An antibody Fv against the acyl carrier protein of Trichuris

What is the target, and how does the starting design sit on it? The target is an acyl carrier protein from Trichuris, a small helical protein of the family that carries growing fatty acid chains.

Target sequence: MPKAGRVFFGHKPPYTMKTVRDRVLLVLQLYDKINPDKLTLSSHFTNDLGLDSLDQVEVIMAMEEEFGFEIPPADGELLMTPGDIVKYVCRKEDVYE

Starting design, an antibody Fv with a heavy chain (H:) and a light chain (L:): VH: DVQLQESGPSLVKPSQTLSLTCSVTGDSIRSIFWSWIRKFPGNRLEYMGYVSKGGITYYNPSLKSRISITRDTSKNQYYLDLNSVTTEDTATYYCANIFGQYWGQGTLVTVSA VL: DIVLTQSPATLSVTPGNSVSLSCRASQSVGSFVHWYQQKSHESPRLLIKFADDLDSGIPSRFSGSGSGTDFTLSINSVETEDFGMYFCQQLKSRVFTFGGGTKLEIK

Predicted starting complex, target first:
Amino acid sequence: MPKAGRVFFGHKPPYTMKTVRDRVLLVLQLYDKINPDKLTLSSHFTNDLGLDSLDQVEVIMAMEEEFGFEIPPADGELLMTPGDIVKYVCRKEDVYE
Amino acid sequence: DVQLQESGPSLVKPSQTLSLTCSVTGDSIRSIFWSWIRKFPGNRLEYMGYVSKGGITYYNPSLKSRISITRDTSKNQYYLDLNSVTTEDTATYYCANIFGQYWGQGTLVTVSA
Amino acid sequence: DIVLTQSPATLSVTPGNSVSLSCRASQSVGSFVHWYQQKSHESPRLLIKFADDLDSGIPSRFSGSGSGTDFTLSINSVETEDFGMYFCQQLKSRVFTFGGGTKLEIK
Repeated sequence: MPKAGRVFFGHKPPYTMKTVRDRVLLVLQLYDKINPDKLTLSSHFTNDLGLDSLDQVEVIMAMEEEFGFEIPPADGELLMTPGDIVKYVCRKEDVYE
Repeated sequence: DVQLQESGPSLVKPSQTLSLTCSVTGDSIRSIFWSWIRKFPGNRLEYMGYVSKGGITYYNPSLKSRISITRDTSKNQYYLDLNSVTTEDTATYYCANIFGQYWGQGTLVTVSA
Repeated sequence: DIVLTQSPATLSVTPGNSVSLSCRASQSVGSFVHWYQQKSHESPRLLIKFADDLDSGIPSRFSGSGSGTDFTLSINSVETEDFGMYFCQQLKSRVFTFGGGTKLEIK
């Protein structure tokens, strides 16, 4: 289902698994505390990337802005890696490939 | 629709500070990171830096001692300050979101005595 | 910094023919390349995201391909409104550098 604001009947879906992954990784590398050399889909936000709980809230807010939907705090608390965010966004956008 | 507009002086003297404002308006503003980019005579583009609504910044190292990018989130405005300008800073200055989906119309700034 | 080299610098084409524009990165950027069109007196317009993802509202005669260091923007059956400058940008590593551009002009 297309997102609000732009509706394109008969066009390519707004996201693929590749584009969700690429967007998530790009947004994360913009965050100055994240060392891009340590950034992978499996990197743990606290253990590997050194983010605290406020940093993680800011990351989740950035994802909400980029993808245009809300992530309830209870859901956000479970998103510990970039891969977790990718899976979550893909489920919300009905992206399976 | 999201609209971006750059504003500020079109003429700046050498050694002064170039100060520009990017005003962002629209029904749905979906980007959290906003960039400044400039285009020199001869069509070369240079990425200058970005700022987020939350205050995260990045500055091109070639400009790092002279550049400051700030924001006022209550006004949805983003600001560029470039200190100690020379004629080599003459360019068209753009604001854009980080993914390049929305661009202002650009403002030509000429640096001359 | 990652250098993006665009070739050719100028490409002359008769409308209706197809062209390909090259962008080569000095090191791998994965798929993190965007393509922009800029016509005279206009701001850049995003065409292709992440190497091959056509942006909303861009005609389907535009397409992108590549990964790593070699990227191509293809225009099938060039139309008169397509003439202008084309830039690639890498978004893998800050600073997010641009290529030098390719001018597409009428033959």

Residues are numbered sequentially along each chain, and target residues carry no prefix. All structures here are computed, and each effect is inferred by comparing a structure prediction model's view of the interfaces; nothing has been measured.

The two chains meet over L30, a greasy residue near the end of a target helix. H:F33, H:Y50 and H:I98 press on it from one side and L:F96 from the other. H:F99 lies along the same helix, against R23, L26, V27 and E66, while L:F32 and L:F50 cover D22 and L26. Charge pairs frame this core: H:K53 with E65, L:D52 with K18, and L:D53 with K12. Each round below applies mutations to the reference, meaning the best design so far.

I would be grateful to learn whether the H:Y50→E, L:F32→W, L:K49→Q, L:S56→G variant is expected to keep, gain or lose binding to the target. H:Y50, in CDR-H2, packs on L30 and hydrogen-bonds to its backbone. L:F32, in CDR-L1, lies against D22, L25 and L26. The framework residue L:K49 only grazes R23, and L:S56 in CDR-L2 has no steady contact.

It is likely to lose binding, by a large predicted margin, so the reference stays. The model settles on no clear pose, leaving no new contacts to read. One plausible reason is that glutamate puts a negative charge where an aromatic ring had covered greasy L30.

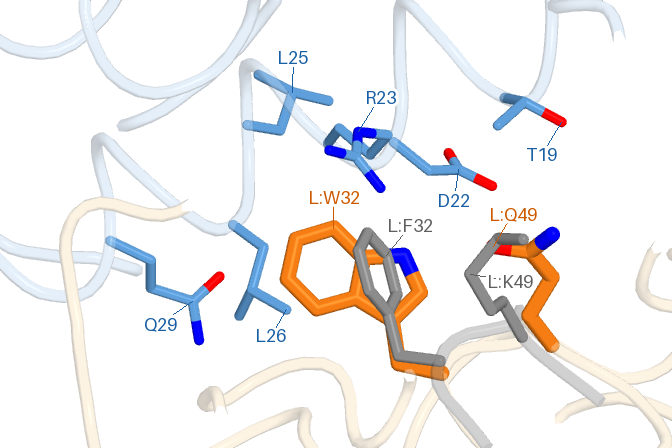
L:F32→W and L:K49→Q, with the old side chains in gray, the new ones in orange and target residues including D22, R23, L25 and L26 in blue. The close-ups each come from a single predicted structure, whose polar contacts are dashed; a bond that most other predictions lack is treated as absent in the text.

Any predicted binding penalty from H:R30→F, L:K92→L, L:S93→Q? H:R30, in CDR-H1, lightly touches E65. In CDR-L3, L:K92 makes a backbone hydrogen bond to Q29, and L:S93 brushes the same residue.

Yes, a plain predicted penalty, and the reference is unchanged. Again the variant has no pose to trust. Phenylalanine gives up a positive charge near acidic E65, which may contribute, but the three mutations cannot be separated.

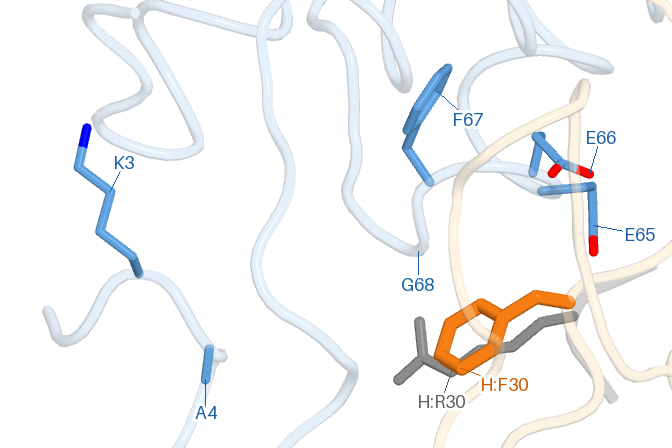
H:R30→F, drawn with target residues including E65 and E66.

Is the H:R30→W, H:Y50→N, H:K53→I, H:F99→E variant predicted to be a poorer binder of the target than the reference? H:R30 grazes E65, and H:Y50 holds L30 by packing and by a hydrogen bond to its backbone. H:K53, in CDR-H2, forms a salt bridge with E65. H:F99, in CDR-H3, packs on R23, L26, V27 and E66.

Yes, a poorer binder by prediction, though not drastically so. The starting design remains the reference. The modelled interface is too uncertain to list contacts. Glutamate at H:99 would probably sit badly, being charged beside L26 and V27 and of the same sign as E66.

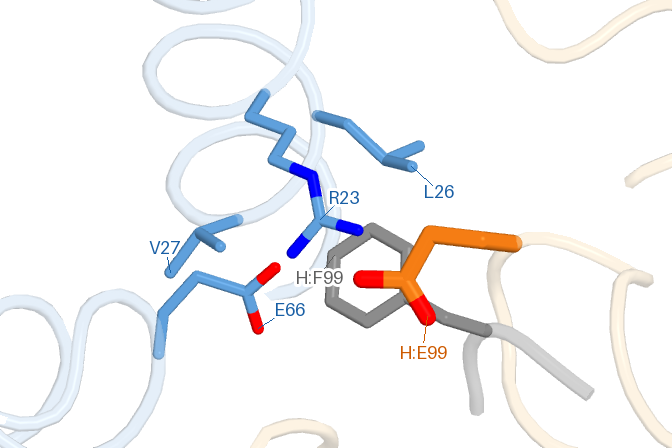
H:F99→E, drawn with R23, L26, V27 and E66.

Is the H:I56→V, H:Y102→R, L:R94→F variant predicted to bind the target better or worse than the reference? H:I56, in CDR-H2, packs on Y31 and E58. H:Y102, in CDR-H3, touches nothing steadily, and L:R94, in CDR-L3, skims Q29, L30 and D32.

Much worse than the reference, according to the prediction, so nothing is carried forward. The variant's placement is unreliable. Isoleucine to valine is a small, still greasy change, and the contacts do not explain so large a drop.

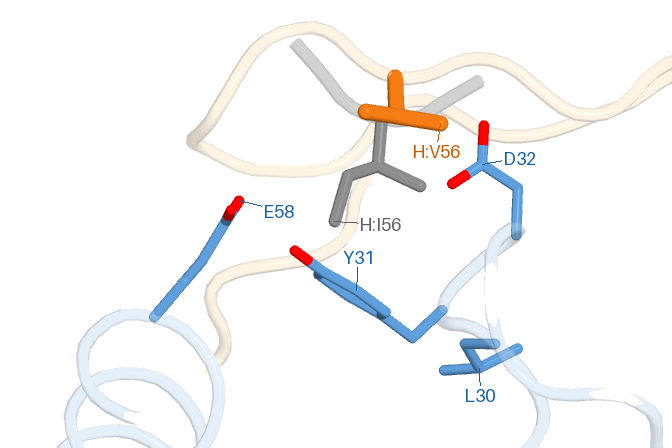
H:I56→V, laid onto the earlier design's pose, with L30, Y31, D32 and E58.

What of H:S31→H, H:F99→K, L:F50→R, L:K92→T: is this variant expected to keep, gain or lose binding? H:S31, in CDR-H1, just reaches E65. H:F99 packs on R23, L26, V27 and E66. L:F50, in CDR-L2, packs on D22, R23 and L26 and makes a backbone hydrogen bond to K18. L:K92 makes its own backbone bond to Q29.

It is likely to lose binding, and heavily. The starting design is still the reference, and no dependable pose emerges for the variant. Two aromatic rings become positive charges, one of them near K18 and R23, so lost greasy cover and like-charge repulsion are both reasonable suspects.

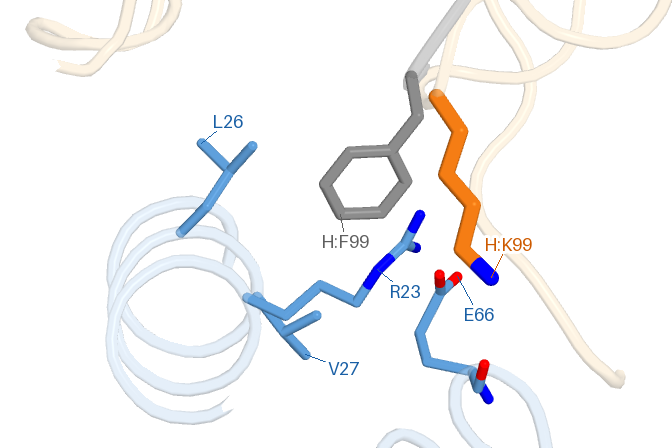
H:F99→K, laid onto the earlier design's pose, with R23, L26, V27 and E66.

Any predicted binding penalty from H:S31→R, H:K53→L, L:S93→T? H:S31 hardly reaches E65, H:K53 has a salt bridge with that same glutamate, and L:S93 grazes Q29.

None; the prediction shows a plain bonus, and this variant becomes the reference. The pose shifts. H:R31 now packs on E65, H:L53 lightly touches E58 and M61, and L:T93 has no steady contact. Some bonds disappear too: L:S31 to D22, L:D52 to K18, and the backbone of L:L91 to Q29. The arginine's positive charge suits E65, which may offset the lost lysine, but no single mutation can claim the gain.

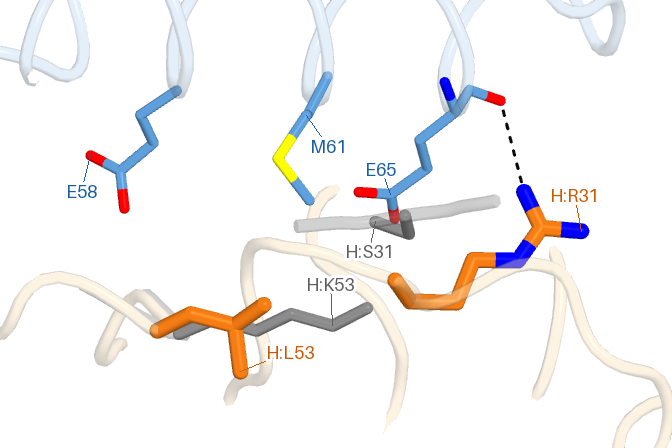
H:S31→R and H:K53→L, with the old binder laid onto the new pose and E58, M61 and E65 drawn.

Is the H:S52→T, L:F50→H, L:D53→E, L:S56→Y variant predicted to be a poorer binder than this new reference? H:S52, in CDR-H2, hydrogen-bonds to E58. L:F50 packs on R23 and L26, L:D53 forms a salt bridge with R23, and L:S56 skims K12.

Yes, a far poorer binder by prediction, and the reference holds. The model cannot place the variant clearly. L:D53→E keeps its charge, whereas histidine is smaller and more polar than phenylalanine, which may suit the surface at L26 less well.

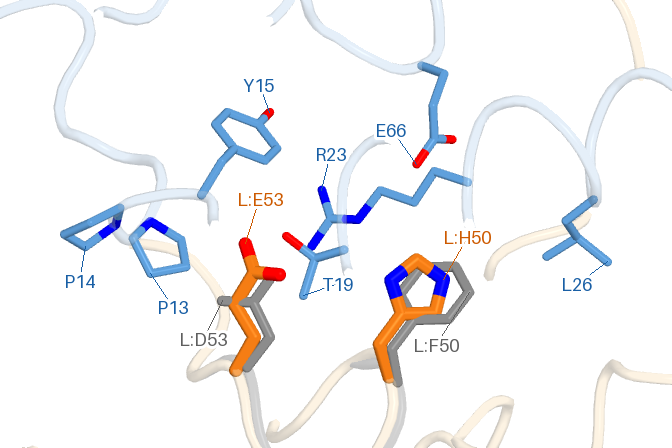
L:F50→H and L:D53→E, laid onto the earlier design's pose, with target residues including T19, R23, L26 and E66.

Is H:F99→L, on its own, predicted to bind the target better or worse than the reference? In the current pose H:F99 packs on L26 and E66.

Much worse than the reference, the model predicts, and phenylalanine stays. No firm set of contacts comes with the result. With only one mutation, the drop belongs to it: in this setting, leucine's smaller, non-aromatic side chain probably covers the helix less fully.

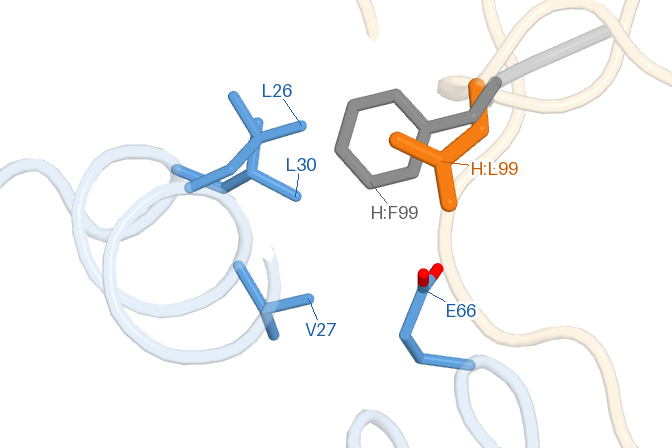
H:F99→L, drawn with L26, V27, L30 and E66.

I would also be glad to know whether L:F96→M, again alone, is expected to keep, gain or lose binding. L:F96, in CDR-L3, packs on L30 from the light-chain side.

It is likely to gain binding, by a plain margin, and L:M96 enters the reference. The methionine itself touches L30 only lightly. Elsewhere H:R30 now packs on M61, L:D53 forms a salt bridge with K12, L:K92 makes a backbone hydrogen bond to Q29, and L:K49 no longer crowds the like-charged R23. Methionine stays greasy but is slimmer and more flexible than phenylalanine, which perhaps lets the surroundings settle.

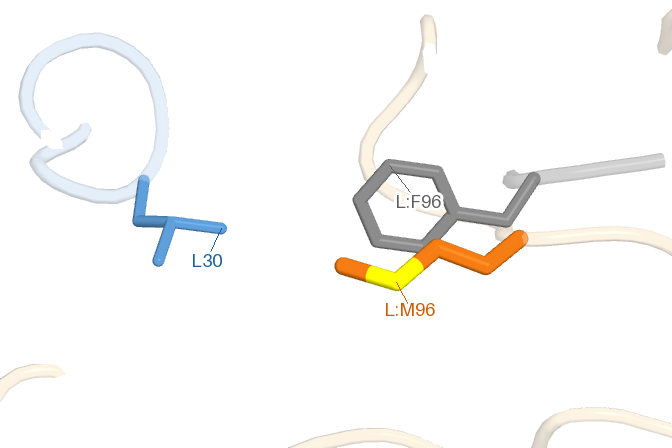
L:F96→M, drawn with L30.

Any predicted binding penalty from H:G54→T? H:G54, in CDR-H2, makes a backbone hydrogen bond to E58.

Yes, a plain predicted penalty, so glycine remains. Curiously, the threonine keeps that backbone bond, adds another hydrogen bond to E58, and packs on E58 and the target's L54. More contacts come with a poorer prediction, and the contacts do not say why.

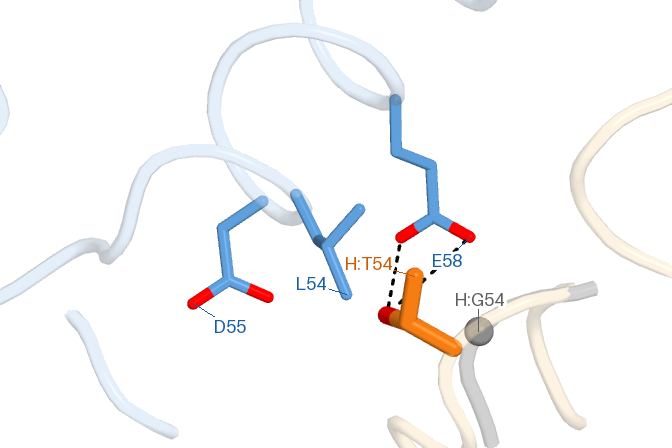
H:G54→T, drawn with L54, D55 and E58 of the target.

Is the H:R30→K, H:L53→M, H:G54→A, L:F32→Y variant predicted to be a poorer binder than the reference? H:R30 packs on M61, H:L53 and H:G54 each make a backbone hydrogen bond to E58, and L:F32 packs on D22 and L26.

Yes, and by a large predicted margin; the reference carries on unchanged. Each swap looks mild on paper, but the model loses its grip on the pose. Nothing here shows which of the four does the harm.

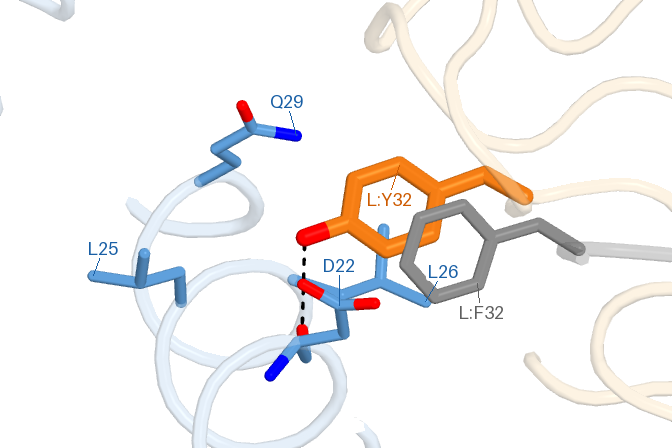
L:F32→Y, drawn with D22, L25, L26 and Q29.

Is the H:R30→I, L:F32→D, L:D55→G variant predicted to bind better or worse than the reference? H:R30 still packs on M61 and L:F32 on D22 and L26, while L:D55, in CDR-L2, has no steady contact.

Far worse, by prediction, and it is set aside. The complex is not modelled with any certainty. Aspartate at L:32 would bring a negative charge towards D22 and remove the ring from L26, a likely though unisolated cause.

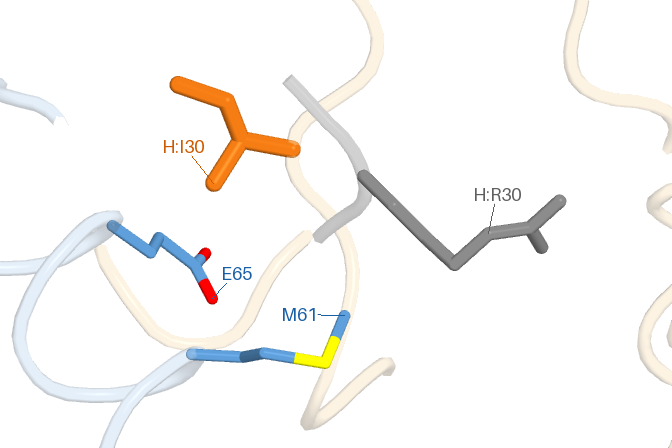
H:R30→I, laid onto the earlier design's pose, with M61 and E65.

How is the H:I56→G, H:F99→L, H:G100→K variant expected to fare: keep, gain or lose binding? H:I56 packs on Y31, H:F99 packs on L26, and H:G100, in CDR-H3, has no steady contact.

It is likely to gain binding, plainly so, and it becomes the reference. The pose shifts again. H:L99 packs on L26, V27 and L30, and H:K100 packs on E65 and hydrogen-bonds to its backbone. H:G56 only grazes D32, but H:S52 now packs on and hydrogen-bonds to D32, and H:L53 packs on E58. H:I32 gives up E58, M61 and A62. Lysine's positive charge suits acidic E65. Since leucine at H:99 did poorly alone, its value seems to depend on its company.

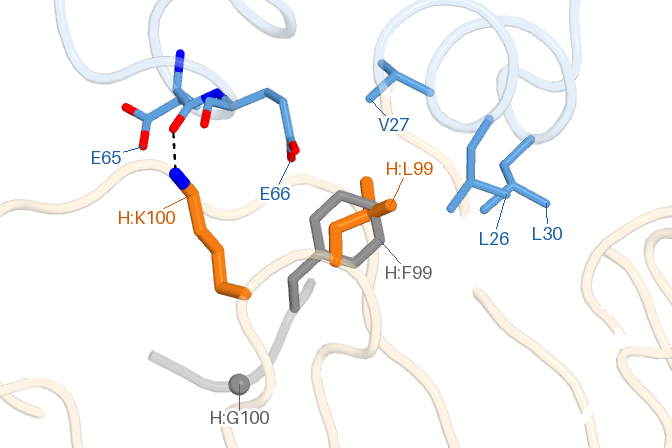
H:F99→L and H:G100→K, drawn with L26, V27, L30, E65 and E66.

Any predicted binding penalty from H:Y58→I, H:Q101→G, L:V95→S? None of the three old residues, in CDR-H2, CDR-H3 and CDR-L3 respectively, has a steady target contact.

None, and no bonus either: predicted binding is about the same, so the reference is kept as it was. H:I58 now packs on D32, while H:G101 and L:S95 still touch nothing steadily. H:F33 gains V27 as H:L99 loses it, and L:K49 again comes near like-charged R23. Small gains and losses seem to cancel, as might be expected from positions at the margin.

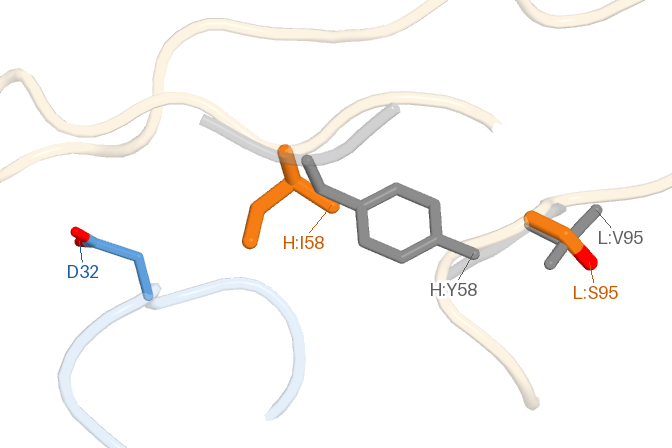
H:Y58→I and L:V95→S, drawn with D32.

Is the H:R31→S, H:L99→F, H:K100→G variant, which restores three starting residues, predicted to be a poorer binder than the reference? H:R31 packs on E65 and forms a salt bridge with it, H:L99 packs on L26, V27 and L30, and H:K100 holds E65 by packing and a hydrogen bond to its backbone.

Yes, a much poorer binder by prediction, and all three residues stay in the reference. H:S31 only brushes E65, H:F99 keeps L26 and V27 but not L30, and H:G100 has no steady contact. H:S52 stops packing on D32, and L:S31 loses its hydrogen bond to D22. Removing two positive charges from beside E65 is the likeliest reason.

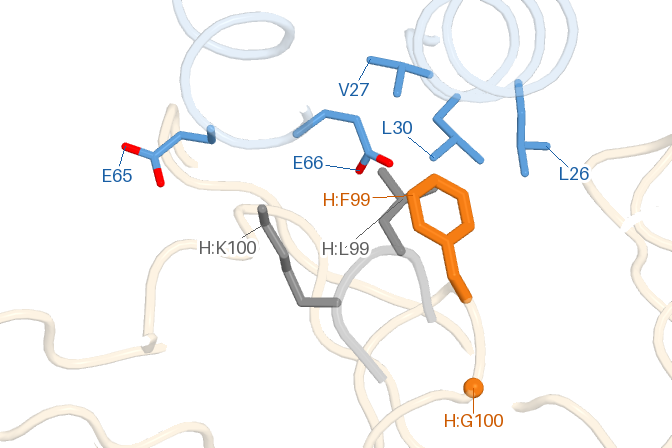
H:L99→F and H:K100→G, drawn with L26, V27, L30, E65 and E66.

Is the H:G54→A, H:L99→I, L:D53→I, L:T93→D variant predicted to bind better or worse than the reference? H:G54 touches D32 and E58 lightly, H:L99 packs on L26, V27 and L30, L:D53 grazes T19, and L:T93 grazes Q29.

Much worse, the prediction says, and the reference stands. H:A54 grazes only E58, H:I99 loses V27, L:I53 has no steady contact, and L:D93 still skims Q29. Nearby, K18 loses both its salt bridge with L:D52 and its backbone hydrogen bond from L:F50. Losing that opposite-charge pair fits the drop, though four mutations share it.

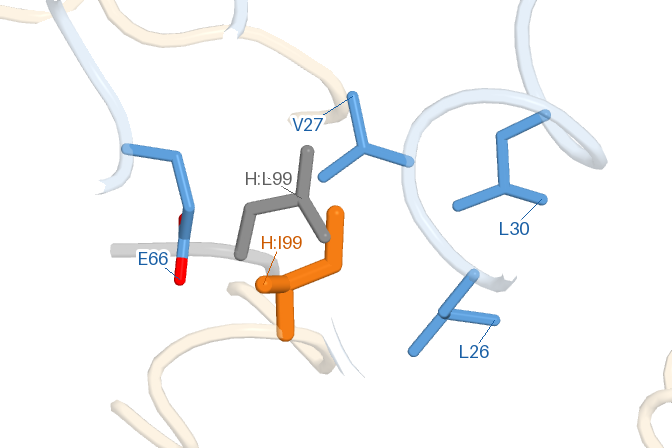
H:L99→I, drawn with L26, V27, L30 and E66.

Is H:G54→T, H:Y58→I, L:D55→E, L:L91→V expected to keep, gain or lose binding? H:G54 has light contact with D32 and E58. H:Y58 and L:D55 have none that is steady. L:L91, in CDR-L3, packs on L26 and makes a backbone hydrogen bond to Q29.

It is likely to gain binding, by a plain margin, and it replaces the reference. H:T54 packs on Y31, D32 and K33 and hydrogen-bonds to D32. H:I58 and L:E55 remain without steady contacts, L:V91 keeps both of its predecessor's contacts, and L:R94 now packs on Q29. Threonine's polar hydroxyl suits acidic D32. The same mutation did poorly alone in an earlier pose, so its setting probably matters.

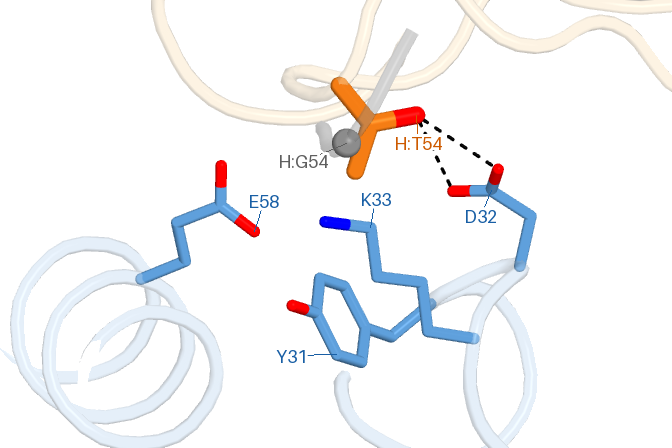
H:G54→T, drawn with Y31, D32, K33 and E58.

Which design comes out best overall? It is this one, predicted to bind far better than the starting design, with a confidently modelled interface.

Best design, heavy and light chains: VH: DVQLQESGPSLVKPSQTLSLTCSVTGDSIRRIFWSWIRKFPGNRLEYMGYVSLTGGTIYNPSLKSRISITRDTSKNQYYLDLNSVTTEDTATYYCANILKQYWGQGTLVTVSA VL: DIVLTQSPATLSVTPGNSVSLSCRASQSVGSFVHWYQQKSHESPRLLIKFADDLESGIPSRFSGSGSGTDFTLSINSVETEDFGMYFCQQVKTRVMTFGGGTKLEIK

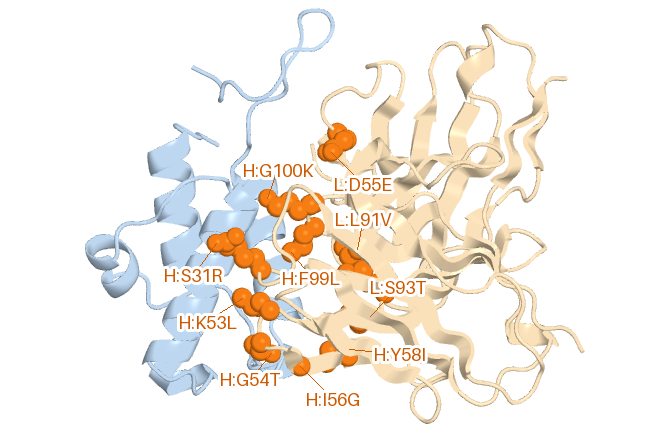
The whole final complex, with the target in pale blue, the binder in pale orange, and side chains that differ from the start as orange spheres.

What, then, does this target want from a binder? The predictions favor a greasy centre over L26, V27 and L30. H:F33, H:Y50 and H:L99 supply it from the heavy chain, and L:F32, L:F50, L:V91 and L:M96 from the light. Only L:F96→M is predicted to help by itself. Polar or charged replacements at H:50 and L:50 appear only in losing groups, as does every change tried at L:32, even to tryptophan or tyrosine. At H:99, charge fares badly, and leucine is favored only alongside its later partners.

Around that centre, charge should be matched. E65 favors positive side chains, here H:R31 and H:K100, and restoring the original residues there, together with H:F99, is predicted to cost a great deal. K18 is paired with L:D52. D32 is met by polar H:S52 and H:T54, though threonine at H:54 is favored only in the later setting, and there as part of a group.

What is best avoided? The predictions disfavor negative charge near D22, E65 or E66 and positive charge near K18 or R23, and they warn against assuming that more contacts mean a better result. Most mutations came in groups, so these remain leanings rather than rules, and whether any of these designs really binds is unknown.